# A nanobody against a Brassiceae pentatricopeptide repeat protein

Target, a pentatricopeptide repeat-containing protein or one domain of it: MTLAPLLKLCLHSGYVWASEAVHGYACKIGLDSDEFVGGGLVNIYLKFGKVKEGRVLFEEMPERDVVLWNLMLKAYLDMGFKEEAVELSSAFHRSGLYPNETTLRLLDRVSGDDSEGDK

Starting nanobody: QVQLVESGGGLVQAGDSLRLSCAASGRTISRYTMAWFRQAPGKEREFVAAIDASGRNTYYADSVRGRFTISKDNAKNTVNLRMNSLKSEDTAIYYCAATRFALLINVDQEPWYRYWGQGTQVTVSS

Predicted complex (target, then binder):
């Protein structure tokens, strides 16, 4: 995908306005739901704090892997959006995907058990 | 952090009964779904039985239903597996596992279990 390298450059360079232009062009040509383009756009939106925009695109993607779910969960938790994190964890349970170790640690944070050393 | 230690394994003959125990430490198991999984030589680990946090709901693999009973003792912080009418195909390493994230639809799915014991060997001779 030719857009994926440009999205990575946008992320590394900090040009958030360019990512919105790339998102608009991707929608125009029908690539916004492509796995690489869509996932890259979600990641860019989240890295620049545009969590609502990232969530909208996340919901529009036809396929989402566990890494993308973890990205969304972590973003909500890091920004203090606990209600959104709880809602997303419920959606993950219904997704049919298996968690990885990162997922389980994030789910501990959702439940309020954010210390792995707690007894 | 939950530490799990299984005991009660051994060599028995077909038709015998055996009781496995899993001692938990670090946290009380009252908030956890507890499960037993087993792994026979050369096979993938498979679900055996689970009991939910409340202790009221139990779940069994079809291969063991009616023969095995899972129970939970919150006061002793243990979970037990009573195995009756043992068969040679029950030969395996039995693992205790715990999670706070089990629902009915995933209670038998290994990746949802966060804490695991080292296992105890059960060998059933014919």
């Amino acid at each position: 995908m030719t857009l994926a390298p440009l999205l990575k450059l946008c992320l590394h360079s900090g040009y958030v306005w360019a990512s919105e232009a790339v998102h608009g062009y991707a929608c125009k040509i029908g690539l916004d739901s492509d796995e690489f383009v869509g996932g890259g756009l979600v990641n860019i939106y989240l890295k620049f704090g545009k969590v609502k925009e990232g969530r909208v695109l996340f919901e529009e993607m036809p396929e989402r892997d566990v890494v993308l779910w973890n990205l969304m969960l972590k973003a909500y938790l890091d920004m203090g959006f606990k209600e959104e994190a709880v809602e997303l964890s419920s959606a993950f349970h219904r997704s049919g995907l298996y968690p990885n170790e990162t997922t389980l640690r994030l789910l501990d944070r959702v439940s309020g058990d954010d210390s792995e050393g707690d007894k | 952090q939950v530490q799990l230690v299984e005991s009660g394994g051994g060599l028995v003959q077909a038709g015998d009964s055996l009781r496995l125990s899993c001692a938990a430490s670090g946290r009380t198991i009252s908030r956890y779904t507890m499960a037993w999984f087993r792994q026979a030589p050369g096979k993938e680990r498979e679900f055996v039985a689970a009991i939910d946090a409340s202790g009221r709901n139990t779940y069994y693999a079809d291969s063991v239903r009616g023969r095995f009973t899972i129970s939970k003792d919150n006061a002793k912080n243990t979970v037990n597996l009573r195995m009756n009418s043992l068969k040679s195909e029950d030969t395996a390493i039995y693992y205790c596992a715990a999670t706070r994230f089990a629902l009915l639809i995933n209670v038998d799915q290994e990746p949802w279990y966060r804490y695991w014991g080292q296992g105890t060997q059960v060998t059933v001779s014919s």

The site spans target helix residues S89 to R94 and L104 to S111, plus loop residues including Y98, P99 and D113. The nanobody approaches mainly through CDR3. Residues are numbered sequentially along each chain, not by an antibody scheme.

All structures and outcomes here are computed rather than measured, and real binding may differ. Each step edits the current lead and is compared with it.

## The CDR3 contact face

Step 1 applies F101A, N106Y and R114V to the starting nanobody, and predicted affinity falls sharply. In the lead, F101 lies against target L107 and D108, N106 grazes target H93, and R114 rests on target L104 while forming a salt bridge with D108. The variant cannot be placed reliably, but shrinking two contact residues at once plausibly costs too much surface.

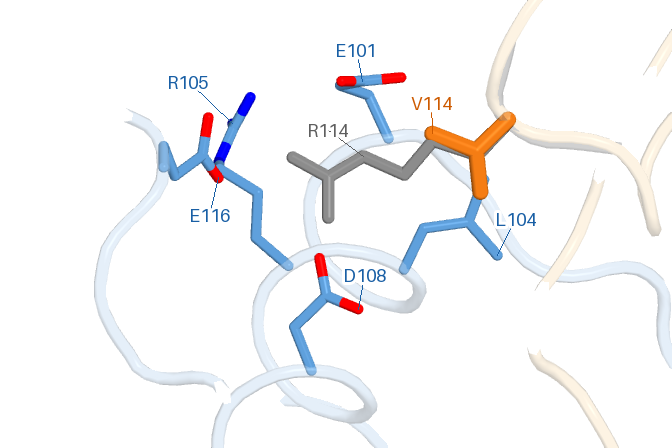
R114V, laid onto the earlier pose near target L104, R105 and D108, with the old side chain gray, the new one orange and target residues blue. These views use one predicted model apiece and draw its polar contacts as dashes; a bond that most other predictions lack is treated as absent in the text.

With P111V and R114L in step 2, predicted affinity falls. Binder P111 sits on target Y98 and P99, and leucine at 114 cannot keep the salt bridge. The modelled pose is too uncertain to assign a cause.

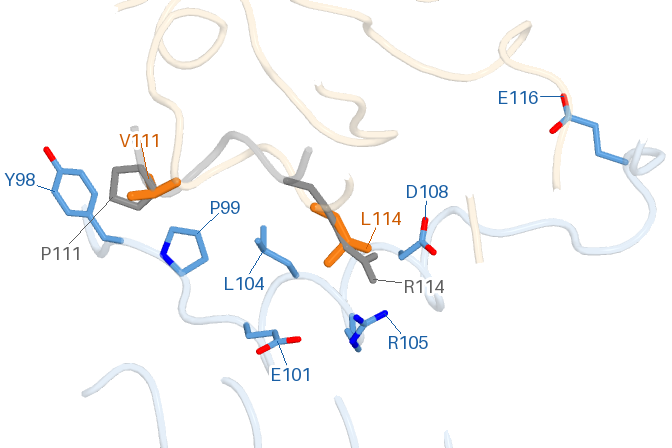
R114L and P111V beside target Y98, P99, L104 and D108.

Step 3 combines Q109M, W112M and R114Y, and predicted affinity falls steeply. The lead's Q109 touches target Y98, while W112 covers target F92, H93 and P99. No dependable pose emerges. Methionine may be a poor substitute for that broad ring, though the other edits could contribute.

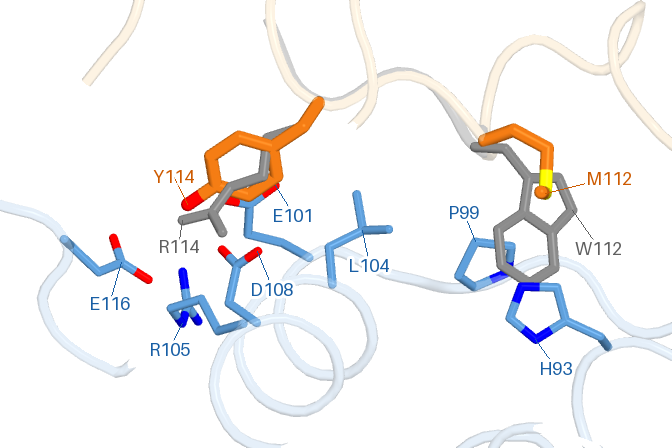
R114Y and W112M, laid onto the earlier pose near target H93, P99, L104 and D108.

## Around target H93 and D113

Step 4 brings M34V, F101N and A102L, and predicted affinity rises. N101 keeps the backbone hydrogen bond to target H93 and trades phenylalanine's packing for hydrogen bonds to target S111 and the L107 backbone. A small amide seems to suit these polar partners, although no edit is isolated. L102 now brushes H93, while position 34 stays off the interface. Binder N106 gains a bond to the H93 backbone, and P111 loses target P99. All three edits carry forward.

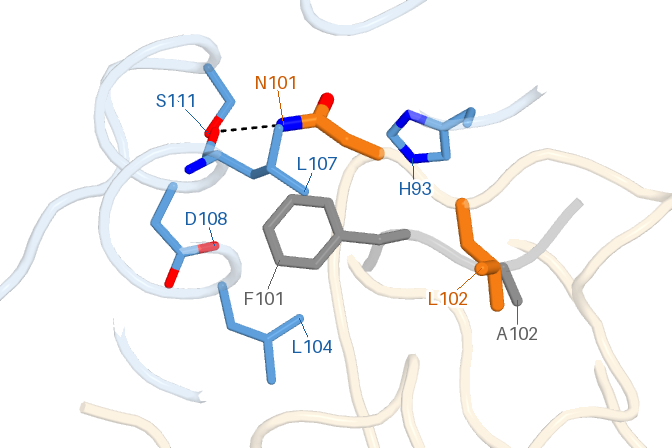
F101N and A102L near target H93, L107, D108 and S111.

R100W, N101H and P111L make up step 5, where predicted affinity falls a long way. They remove R100's salt bridge with target D113, replace the amide at 101 with a ring, and alter the residue on target Y98. The pose is unresolved, so lost polar contacts are only a likely explanation.

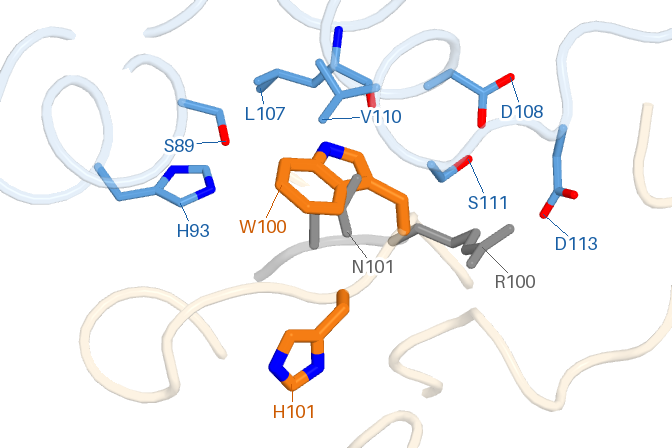
R100W and N101H near target H93, L107, S111 and D113.

In step 6, Y32F, R100I and N106L give a fall in predicted affinity. I100 merely skims target D108 and S111, with no bridge to D113. F32 loses tyrosine's faint contact with D113, and L106 only grazes target H93, whose backbone N106 bonded. These nonpolar replacements appear to gain little for the bonds they give up.

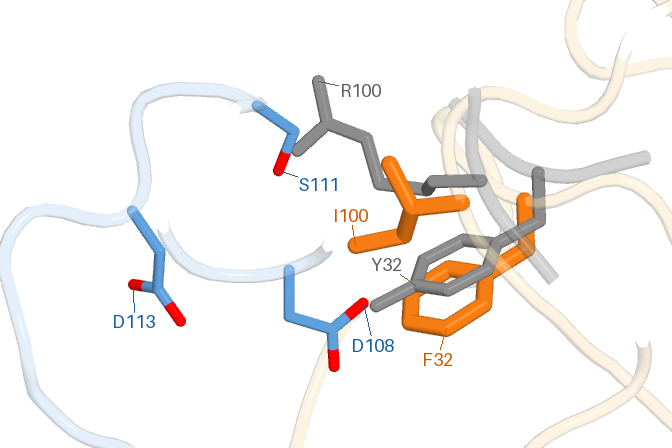
R100I and Y32F near target D108, S111 and D113.

Step 7 pairs R100W with Y113H, and predicted affinity falls heavily. The model finds no settled placement. Binder Y113 has only a light contact with target L104 to lose, so suspicion rests more on removing R100's charge.

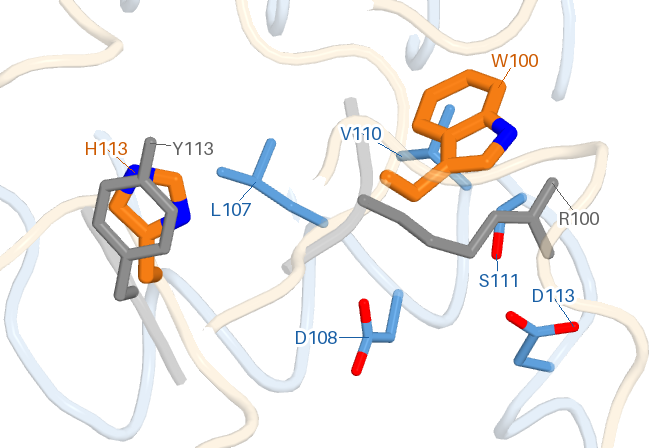
R100W and Y113H, with target L107, D108, S111 and D113.

Predicted affinity falls in step 8 with N101S and R114Q. Serine keeps the bonds to target H93 and S111 but misses the L107 backbone, perhaps because it is shorter. Glutamine still rests on target L104, yet loses arginine's packing against R105 and D108 along with the salt bridge.

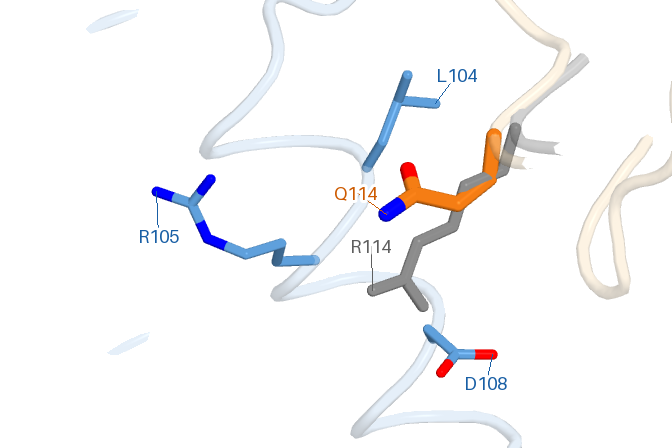
R114Q beside target L104, R105 and D108.

Step 9 tries L103A and Y113F, and predicted affinity falls. The lead's L103 leans on target H93 and R94, a surface alanine is probably too small to cover. The other edit removes just a hydroxyl, but an uncertain pose leaves the two effects unseparated.

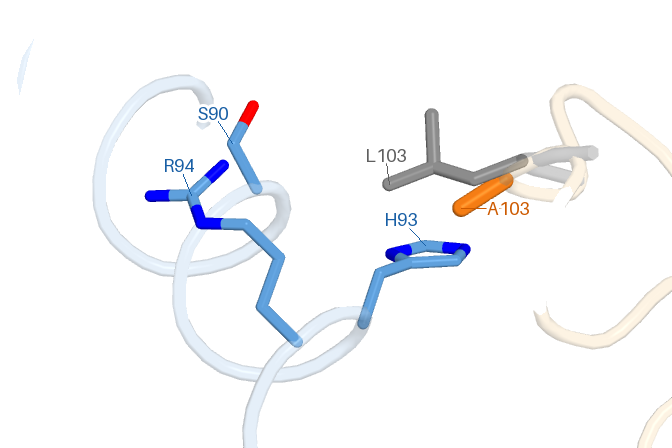
L103A near target S90, H93 and R94.

## The target's L104–D108 helix and Y98 loop

For step 10, the binder takes L104R and R114L, and predicted affinity rises. Its position 104 makes no steady contact before or after. L114 still covers target L104, R105 and D108, while R100 picks up a salt bridge and a hydrogen bond with D108 and packs against target S111. Binder N101 loses its bond to S111, and Q109 leaves target Y98.

The charge at 114 thus seems dispensable here, perhaps because R100 takes over the acid. Both edits carry forward.

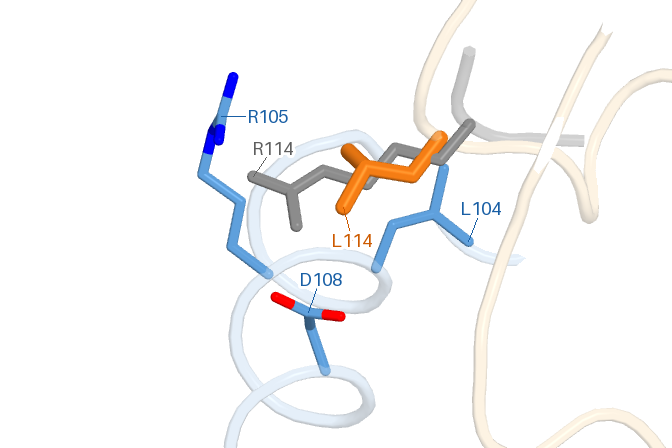
R114L beside target L104, R105 and D108.

Step 11 introduces P111V and Y113F, and predicted affinity rises. V111 contacts both target Y98 and P99, where proline had retained only Y98, which suggests a good nonpolar fit. F113 grazes target L104 as tyrosine did. Binder N101 gains bonds to target H93 and S111 but loses one to S89. Binder L103 loses a backbone bond to H93, and I105 leaves target R94.

Both edits join the current lead. P111V and R114L now coexist despite faring badly together in step 2, so the surrounding sequence appears to matter.

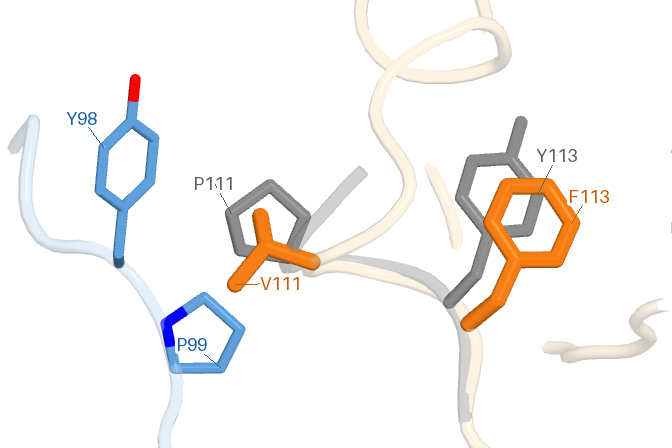
P111V and Y113F, with target Y98 and P99.

Under L103V, N106L and F113Y in step 12, predicted affinity falls. V103 keeps its contact with target H93, L106 presses more closely on it, and Y113 still skims target L104. However, binder N101 loses hydrogen bonds to target H93 and S111, and V111 slips off Y98. A small shift of CDR3 may outweigh the added packing.

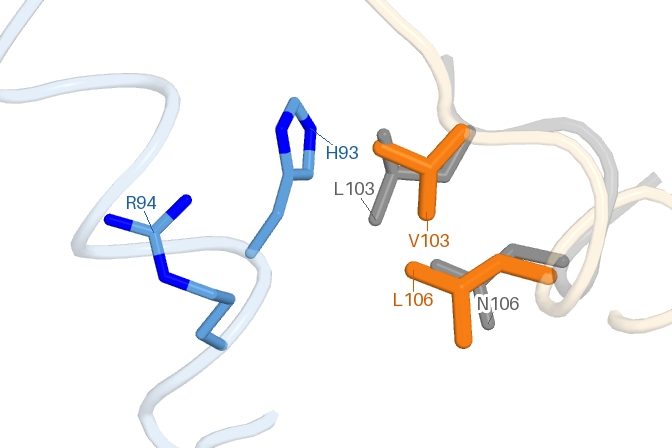
L103V and N106L beside target H93 and R94.

Step 13 makes L103N and L114W, and predicted affinity falls markedly. One edit puts a polar group where leucine meets target H93. The other puts a bulky ring where leucine fits against target L104, R105 and D108. Either could disturb packing, but there is no trustworthy pose to check.

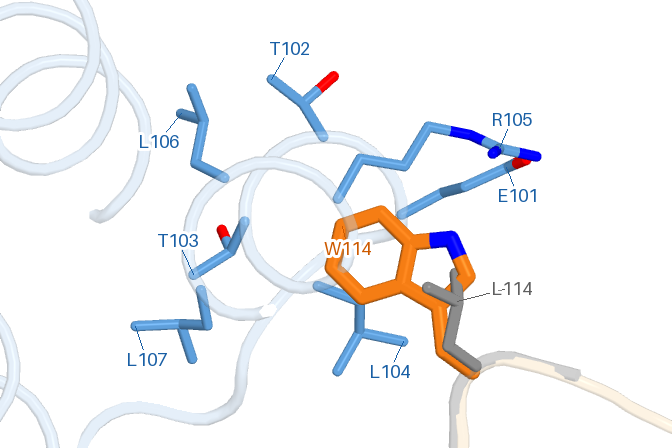
L114W, laid onto the earlier pose near target L104, R105 and L107.

## The acidic edge at target D108 and D113

R31S and A53R, in step 14, leave predicted affinity about level. S31 gives up the CDR1 salt bridge with target D113, and R53 in CDR2 only brushes target S111. Binder R27 loses its bridge to target D108, while L103 gains contact with target R94 and N106 bonds to H93. Gains and losses may cancel, and the current lead stays.

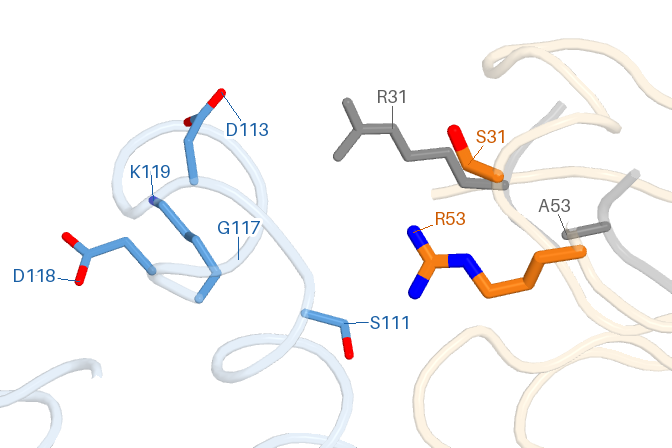
R31S and A53R near target S111, D113 and D118.

Step 15 tests Y32E and R100S, and predicted affinity falls sharply. In the lead, R100 bridges target D108, bonds to its backbone and lies against S111, while Y32 grazes D108. The variant's placement is doubtful, but removing a positive charge and adding a negative one near this acid is probably unfavorable.

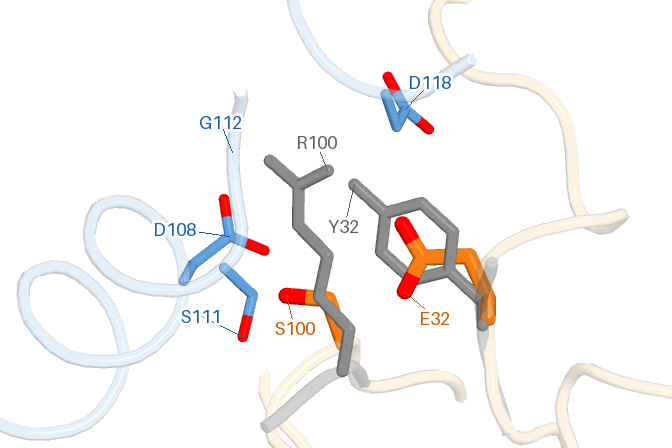
R100S and Y32E, laid onto the earlier pose near target D108, S111 and G112.

With R100K, L102S and V111D in step 16, the fall in predicted affinity is large. Lysine keeps the charge facing target D108 but lacks arginine's forked hydrogen-bonding group. Serine replaces a leucine that brushes target H93, and aspartate brings charge to the contact with target Y98 and P99. With no clear pose, none can be singled out.

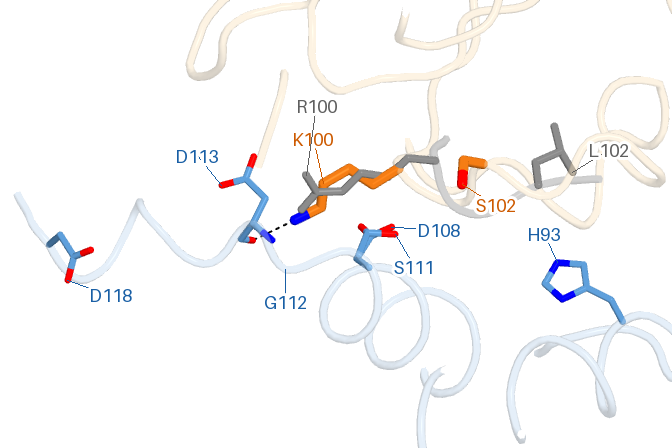
R100K and L102S near target H93, D108, S111 and D113.

## What the target wants

The best design comes from step 11 and carries M34V, F101N, A102L, L104R, P111V, Y113F and R114L. Its predicted affinity is far above the start's, and its modelled interface is moderately confident.

Final nanobody: QVQLVESGGGLVQAGDSLRLSCAASGRTISRYTVAWFRQAPGKEREFVAAIDASGRNTYYADSVRGRFTISKDNAKNTVNLRMNSLKSEDTAIYYCAATRNLLRINVDQEVWFLYWGQGTQVTVSS

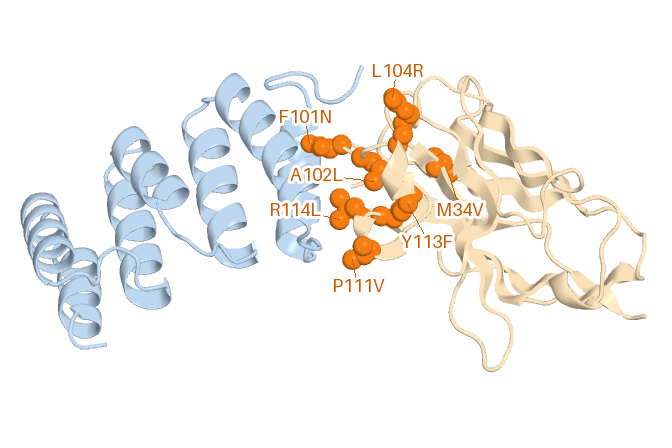
The final complex, with the target pale blue, the binder pale orange and side chains that differ from the start as orange spheres.

The predictions favor positive charge at the acidic edge. Binder R100 and R27 pair with target D108, which Y115 also hydrogen-bonds, and R31 pairs with target D113. Every variant replacing R100 fares worse, although each carries other edits, while R31 appears more expendable. Beside R100, a compact amide at 101 links target H93, S111 and the L107 backbone.

Elsewhere the predictions favor well-sized nonpolar side chains. Binder L103 rests on target H93, V111 on Y98 and P99, and W112 across F92, H93, P99 and L107. Leucine at 114 covers target L104, R105 and D108, though it is favored only alongside other edits.

The combinations that fare worse suggest avoiding acids at binder positions 32 and 111, aromatic rings at 114, smaller or polar residues at 103, and loss of W112 or N106.